Fitting a nanobody to a DNA-packaging protein from Eubacteriales

A surface that mixes tyrosine rings, charged side chains and exposed backbone poses a chemical problem: a binder must cover the nonpolar parts while replacing the water that the polar groups give up. Here a 120-residue nanobody faced such a site, built from helices and loops of a DNA-packaging protein from Eubacteriales. All the structures and effects described were predicted by computation and judged at the interface, not measured.

Target sequence: MLEKIKLSMRITHNKLDYDISANIDACLCDLTRVGVVTAEKENDPLIIKSAELYCKWQYNYDGGAERYERAYVALRDSLSLCGDYNAK

Starting nanobody: EVQLVESGGGLVQPGGSLRLSCTTSTSLSSIGRVGWYRQAPGKQRELVASIFRAGNTNYADSMKGRFTISRDNARNTVFLEMNNLTTEDTAVYYCNAVVVSGGGDFVDYWGQGTQVTVSS

Predicted structure:
Amino acid sequence: MLEKIKLSMRITHNKLDYDISANIDACLCDLTRVGVVTAEKENDPLIIKSAELYCKWQYNYDGGAERYERAYVALRDSLSLCGDYNAK
Amino acid sequence: EVQLVESGGGLVQPGGSLRLSCTTSTSLSSIGRVGWYRQAPGKQRELVASIFRAGNTNYADSMKGRFTISRDNARNTVFLEMNNLTTEDTAVYYCNAVVVSGGGDFVDYWGQGTQVTVSS
């Protein structure tokens, strides 16, 4: 997942890897908190998209943090209601 | 452009506590990520802790449980609370801001550093 998030942010170096990995973990924890199943979904496109939006929010990527926050929250809450992604 | 000013360093006894401050010239919300690093004599600069836009934190493994990073957006200030200090914590502590653009470039901004000395 880390390399896909870095590609999405157009990062080609490893200087931010430790912090990006920590934010990916925080995203997965937040998804789990609202009932989204994340186990064995590291290659799932919507889980990857959630982590992308989360990281762009946290870094204020290109000045767009508020937009990324709204998009993340909308996707997270939608996944929590989707039978393929929720723990019920 | 971001300017960072560290303060709160000084001499402290082993087992003591100290609170460092990093004041930014621009809104913390616009920066996204602020971190504390340290460099002891003869060693490489190392990450201590990071704090992000939403208040998420990340700690170097060796710092967990003793150090706390926090932010006050109203004062554009990031704090590092250091507890149970030992002589191995003696270093210059630097505040760092990272800004990431849509092209994937990032820009580091660094403060001048504040000396922390743990000695009896």

Residues are numbered sequentially along each chain, without an antibody numbering scheme. Each mutant was made from the working design, the best so far, and compared with it.

The first mutant was S50R+R53K, in the binder's CDR2 loop. Ser50 had hydrogen-bonded to target Asp19, while Arg53 had bonded backbone to backbone with target Gln58, lain against Ala65 and formed a salt bridge with Glu66. Following these edits, the modelled complex showed impaired binding. No reliable pose emerged, and neither edit could be singled out, although arginine may have been too long for the serine's place.

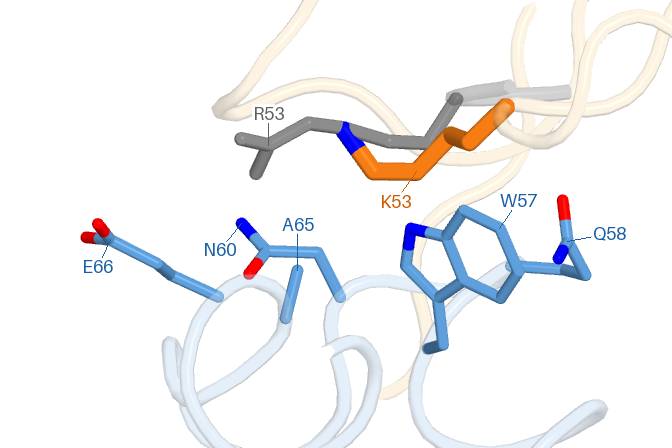
R53K beside target Gln58, Ala65 and Glu66, with the old side chain gray, the new one orange and target residues blue. These views use one predicted model apiece and draw its polar contacts as dashes; the description keeps to bonds found in a majority of the models.

In A54L+G102H, the CDR2 edit replaced an alanine that rested on target Trp57 and bonded through its backbone to Gln58. The CDR3 edit replaced a glycine whose backbone bonded to target Tyr61 and Asp62. Computationally, this binder bound far less favorably than the working design. Its placement was uncertain, but crowding at one of these close backbone approaches was a plausible cause.

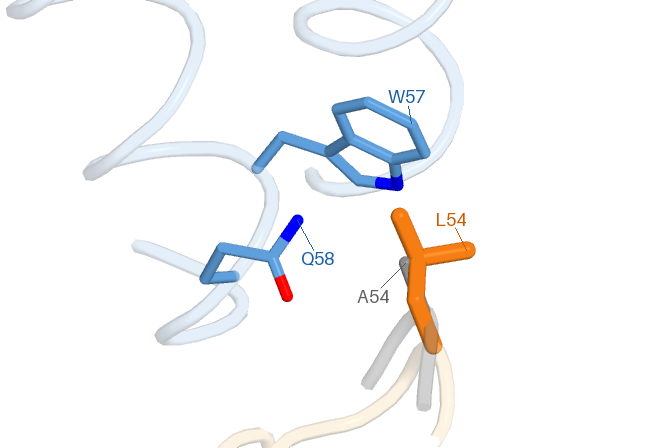
A54L beside target Trp57 and Gln58.

V100P changed a CDR3 valine that lay against target Tyr59 and Tyr61 and shared a backbone hydrogen bond with Asp62. For this mutant, predicted association was about on par with the working design. Proline, which has no backbone NH, kept only the Tyr61 contact. Binder Val98 reached target Leu16, and binder Phe106 moved from His13 and Lys15 to Met9 and Ile11, so new nonpolar contacts may have offset the losses. The edit was not kept.

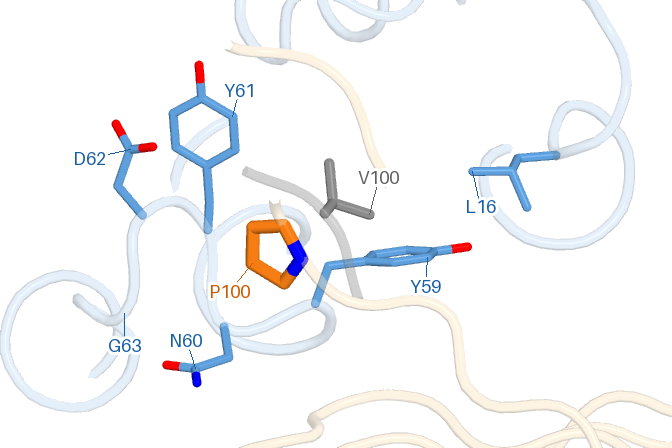
V100P with target Tyr59, Tyr61 and Asp62.

S30Y+N56T+Y59N+G104R touched all three binding loops. Binder Ser30 and Tyr59 had made backbone hydrogen bonds to target Asn60 and Tyr18, respectively, and binder Asn56 had bonded to Asn23. Binder Gly104 had only grazed the target around Arg10 and Tyr61. Together the edits were expected to lower affinity greatly. Without a dependable model of the complex, the loss could not be traced to any one of them.

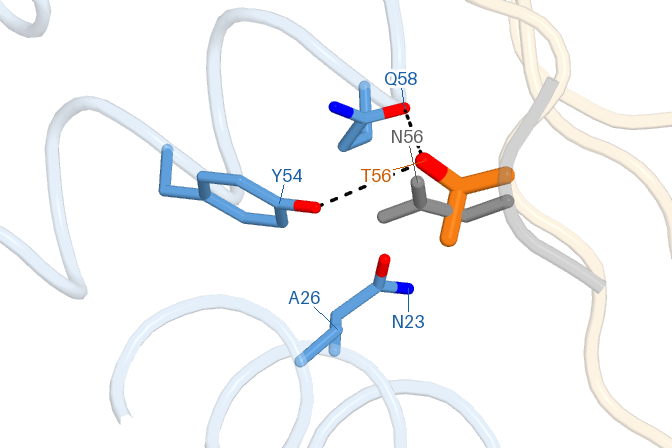
N56T near target Asn23, Tyr54 and Gln58.

A54G removed the CDR2 methyl group that rested on target Trp57, beside the backbone bond to Gln58. This variant's predicted grip was far tighter than before, and it became the working design. Gly54 now paired with the backbone of target Gln58, and the backbones of binder Gly55 and Asn56 also bonded to that residue. In CDR1, the bond to target Asn60 passed from Ser30 to Ser29. Glycine allows backbone angles that are costly for other residues, which probably let the turn settle around Gln58.

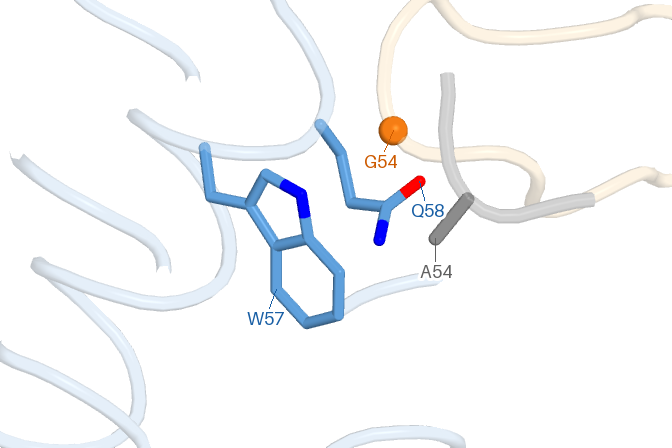
A54G beside target Trp57 and Gln58.

D105E lengthened a CDR3 side chain that had no steady contact with the target. Following this edit, the modelled complex showed improved binding, and it was carried forward. Glu105 made no steady contact either. Elsewhere, binder Phe106 exchanged target His13 for Ile11 and Tyr59, and framework Asp61 gained a hydrogen bond to target Tyr18. The benefit was presumably indirect, perhaps through the shape of CDR3.

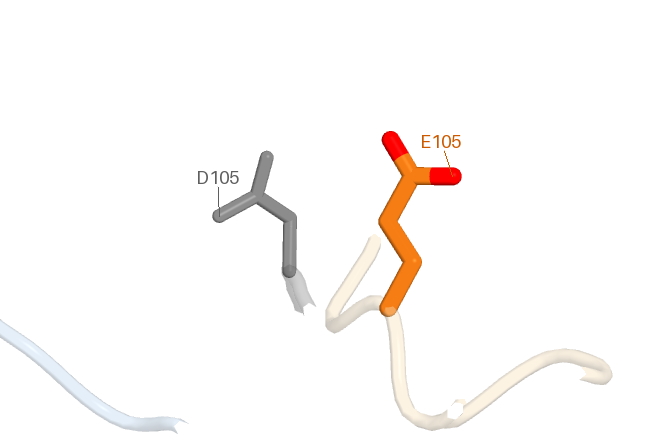
D105E, with no target residue close enough to be drawn.

G102R put a long, positive side chain on a CDR3 glycine that by now only brushed target Asp62. Computationally, the mutant bound comparably to the working design, and it was set aside. Arginine also just brushed Asp62. Opposite charges lay near each other without forming a salt bridge, which may explain why nothing was gained.

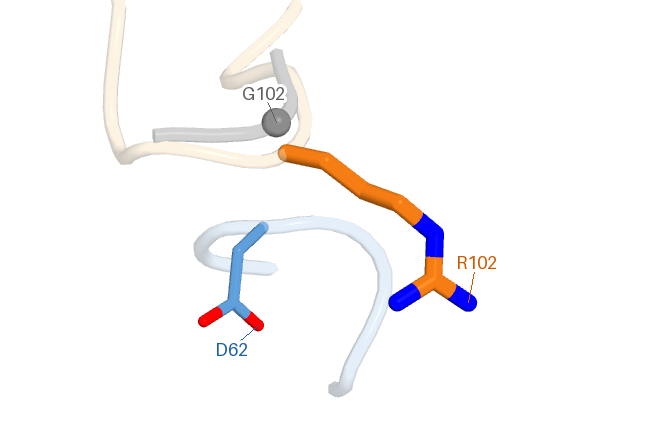
G102R near target Asp62.

R53G removed a CDR2 side chain that lay against target Asn60 and Ala65, at a position whose backbone bonded to Gln58. For this binder, predicted association was strongly disfavored relative to the working design. The backbone bond survived, but the side-chain contacts vanished. Their loss probably mattered, and three consecutive glycines may also have left the turn too floppy.

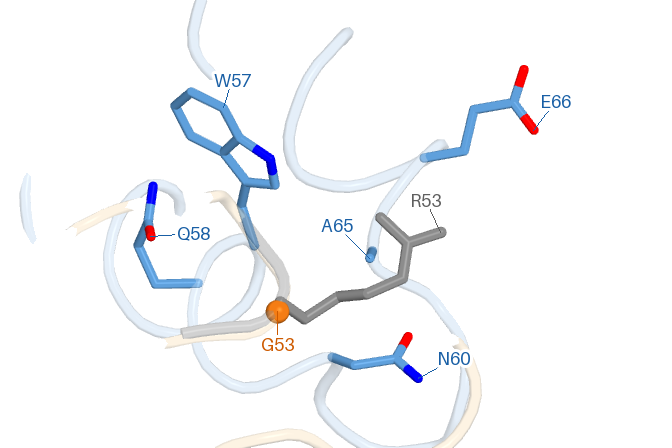
R53G with target Gln58, Asn60 and Ala65.

S30R+G32H+G55N+N56L altered CDR1 and CDR2. Binder Ser30 and Gly32 had lightly touched the target around Asn60. Binder Gly55 and Asn56 had made backbone bonds to target Gln58, and Asn56 had also bonded to Asn23 and Tyr54. These edits were expected to lower affinity sharply. No trustworthy pose was found. Leucine cannot reproduce an amide's hydrogen bonds, and the glycine sites may have lacked room, but these effects could not be separated.

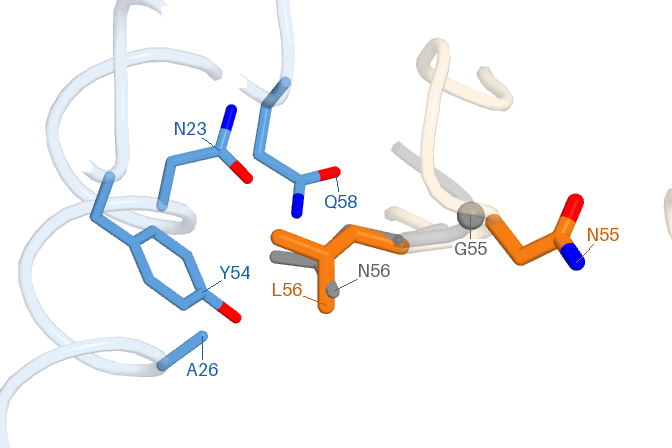
N56L and G55N, laid onto the earlier design's pose, near target Asn23, Tyr54 and Gln58.

S101D placed a negative charge at a CDR3 serine that made only glancing contact with target Asp62. The variant's predicted grip was neither appreciably tighter nor looser, and the serine stayed. Aspartate was equally peripheral, and probably too exposed to water for repulsion to matter.

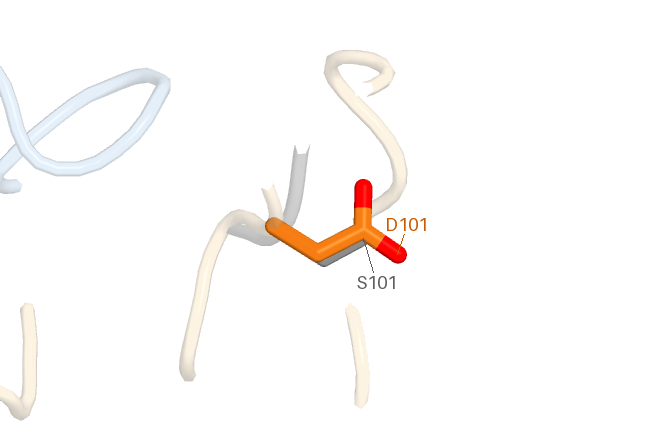
S101D, with no target residue close enough to be drawn.

R53H+S101K changed that same serine, along with the binder arginine that covered target Asn60 and Ala65 and bonded to the Gln58 backbone. Following these edits, the modelled complex showed improved binding, and both entered the working design. His53 preserved those contacts, while Lys101 only skimmed Asp62. Binder Asp61 gained a backbone bond to target Tyr18, and binder Ser29 lost its bond to Asn60. Neither edit could be credited alone, but a ring evidently could stand in for arginine at position 53.

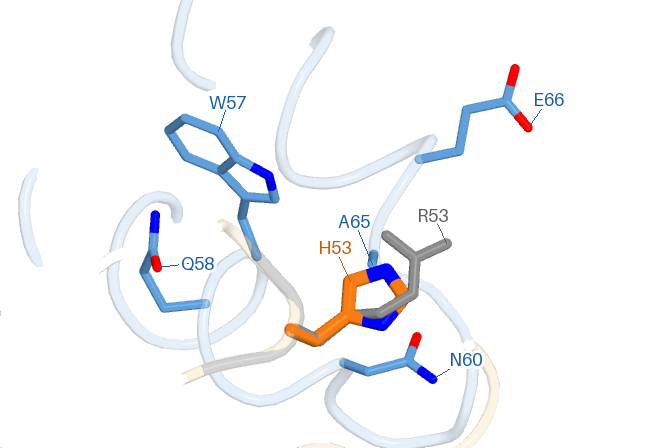
R53H with target Gln58, Asn60 and Ala65.

F52I replaced the CDR2 phenylalanine nestled among target Asp19, Asn23, Gln58 and Tyr59. Computationally, the mutant bound much less favorably than the working design. It could not be placed on the target with confidence. Isoleucine is also hydrophobic, but it is shorter and branches near the backbone, so it probably could not fill the space of a flat ring.

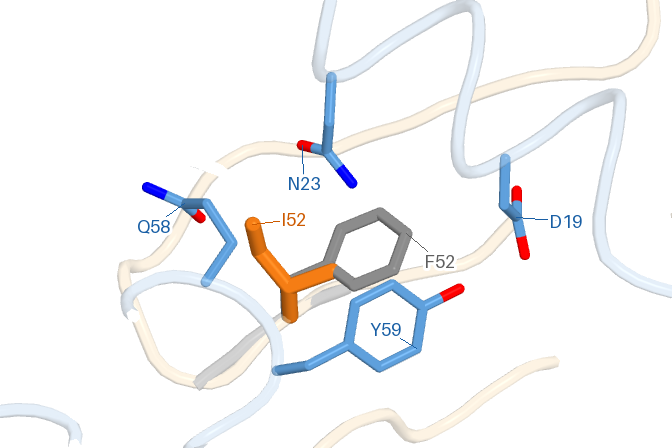
F52I, laid onto the earlier design's pose, among target Asp19, Asn23, Gln58 and Tyr59.

V98D introduced a charge at a CDR3 valine with no steady target contact. For this binder, predicted association was disfavored relative to the working design. Asp98 did form a salt bridge with target Lys15, while binder Asp61 lost its backbone bond to Tyr18. In this loop, the new ion pair may not have repaid the cost of stripping water from both charges.

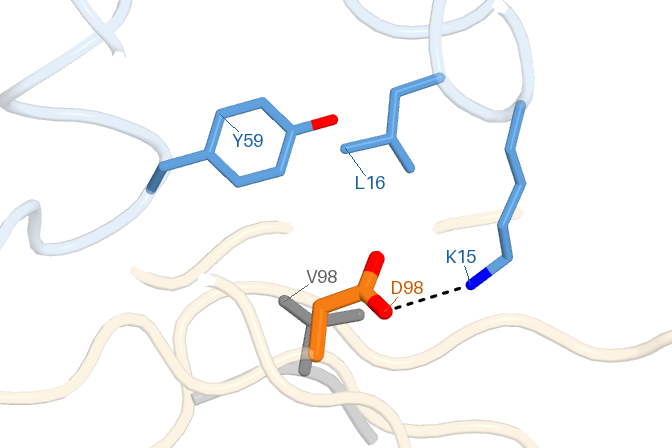
V98D near target Lys15, Leu16 and Tyr59.

G102R was then tried in the current working design, where binder Gly102 made a backbone hydrogen bond to target Asp62. The edit was expected to leave affinity essentially intact, and it was not adopted. Arginine kept that bond, which needs no particular side chain. Binder Ser29 regained target Asn60 and binder Val100 regained target Tyr59, without evident benefit.

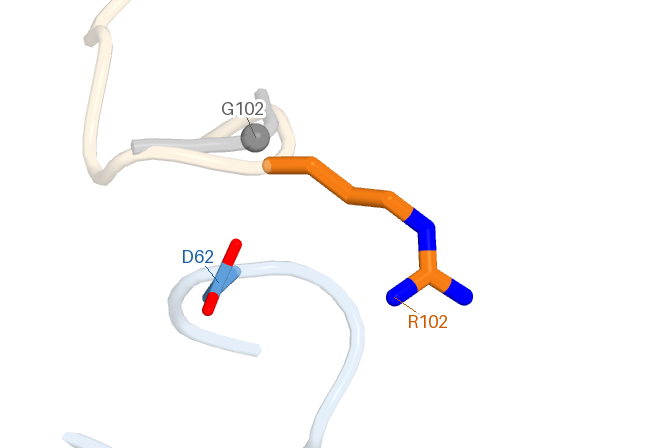
G102R beside target Asp62.

V98D+V100S+G102R+G103M rebuilt much of CDR3. Val98 had lacked a steady partner, and Val100 had lain against target Tyr61. The backbones of binder Val100, Gly102 and Gly103 had bonded to target Asp62, and Gly103 also to Arg10. This variant's predicted grip was tighter than before, and it became the working design.

Asp98 paired with target Lys15 and touched Leu16. Ser100 kept the Tyr61 contact and hydrogen-bonded to the Asp62 backbone, Met103 kept only the Arg10 bond, and Arg102 hardly reached Asp62. Binder Arg33 gained contact with target Leu16, though it came close to the like-charged Lys15. Since V98D alone had been unfavorable and G102R neutral, the gain likely depended on V100S, G103M or the way the edits fitted together.

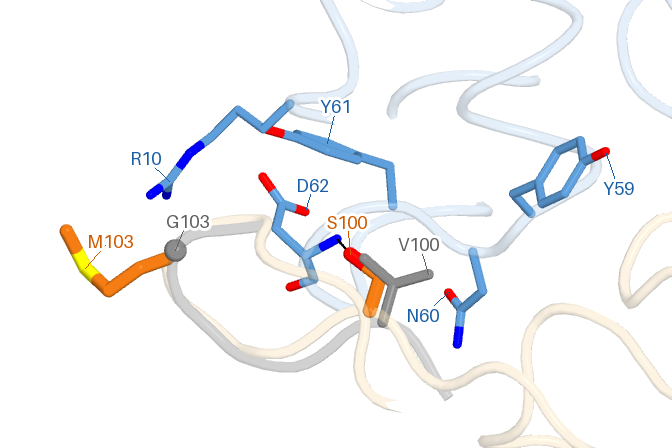
V100S and G103M with target Arg10, Tyr61 and Asp62.

D98Q neutralized the binder aspartate that paired with target Lys15 and touched Leu16. Following this edit, the modelled complex showed impaired binding. Glutamine kept the Leu16 contact but lost the salt bridge, and binder Asn96 and Asp108 lost their own bonds to Lys15. In the rebuilt loop, Asp98 apparently held the lysine within a polar network, which could explain why a charge that had been unhelpful alone was now worth keeping.

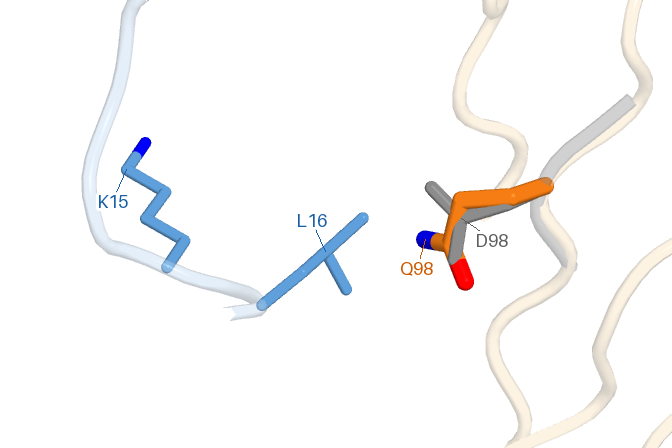
D98Q near target Lys15 and Leu16.

N56A trimmed the CDR2 asparagine that hydrogen-bonded to target Asn23 and Tyr54 and lay against Gln58. Computationally, the mutant bound unfavorably compared with the working design. Alanine retained the backbone bond and contact with Gln58 but lost the bonds to Asn23 and Tyr54, suggesting that the amide itself was useful.

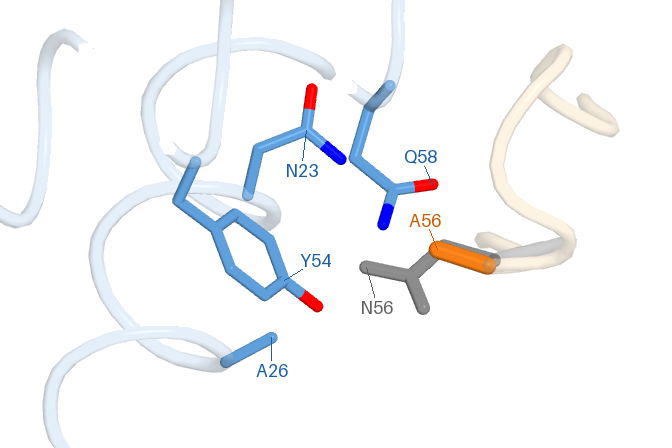
N56A with target Asn23, Tyr54 and Gln58.

The best design overall therefore carried R53H+A54G+V98D+V100S+S101K+G102R+G103M+D105E. It had a confidently modelled interface and was predicted to bind far better than the starting nanobody.

Final nanobody: EVQLVESGGGLVQPGGSLRLSCTTSTSLSSIGRVGWYRQAPGKQRELVASIFHGGNTNYADSMKGRFTISRDNARNTVFLEMNNLTTEDTAVYYCNADVSKRMGEFVDYWGQGTQVTVSS

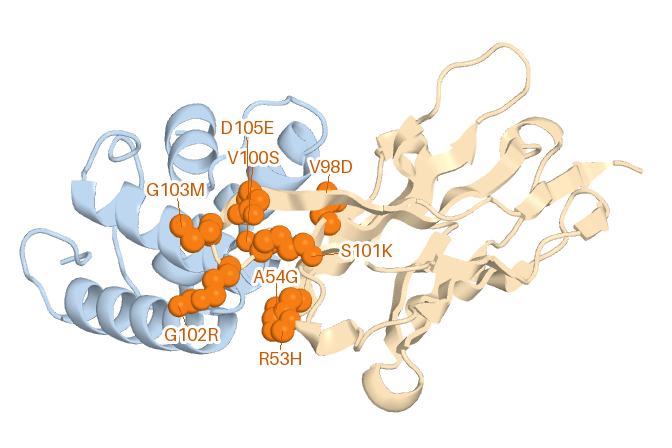
The whole final complex, with the target pale blue, the binder pale orange and the side chains that differ from the start as orange spheres.

For this target, the predictions favored a CDR2 fitted closely around Gln58. The binder did best with an aromatic ring at 52, a substantial side chain such as histidine or arginine at 53, glycine at 54 and an amide at 56 facing target Asn23 and Tyr54. Binder Arg33, Ser50 and Asn58 supplied partners for target Asp19, though none was tested alone. In CDR3, the favored arrangement laid Phe106 against target Met9, Ile11, Tyr59 and Tyr61, and set Asp98 with Asn96 and Asp108 around target Lys15. Binder positions 101 and 102 tolerated charge, with no clear gain from it alone. The predictions argued against replacing the ring at 52 with a branched side chain, stripping the side chains at 53 or 56, and adding the acid at 98 without the accompanying changes to its loop.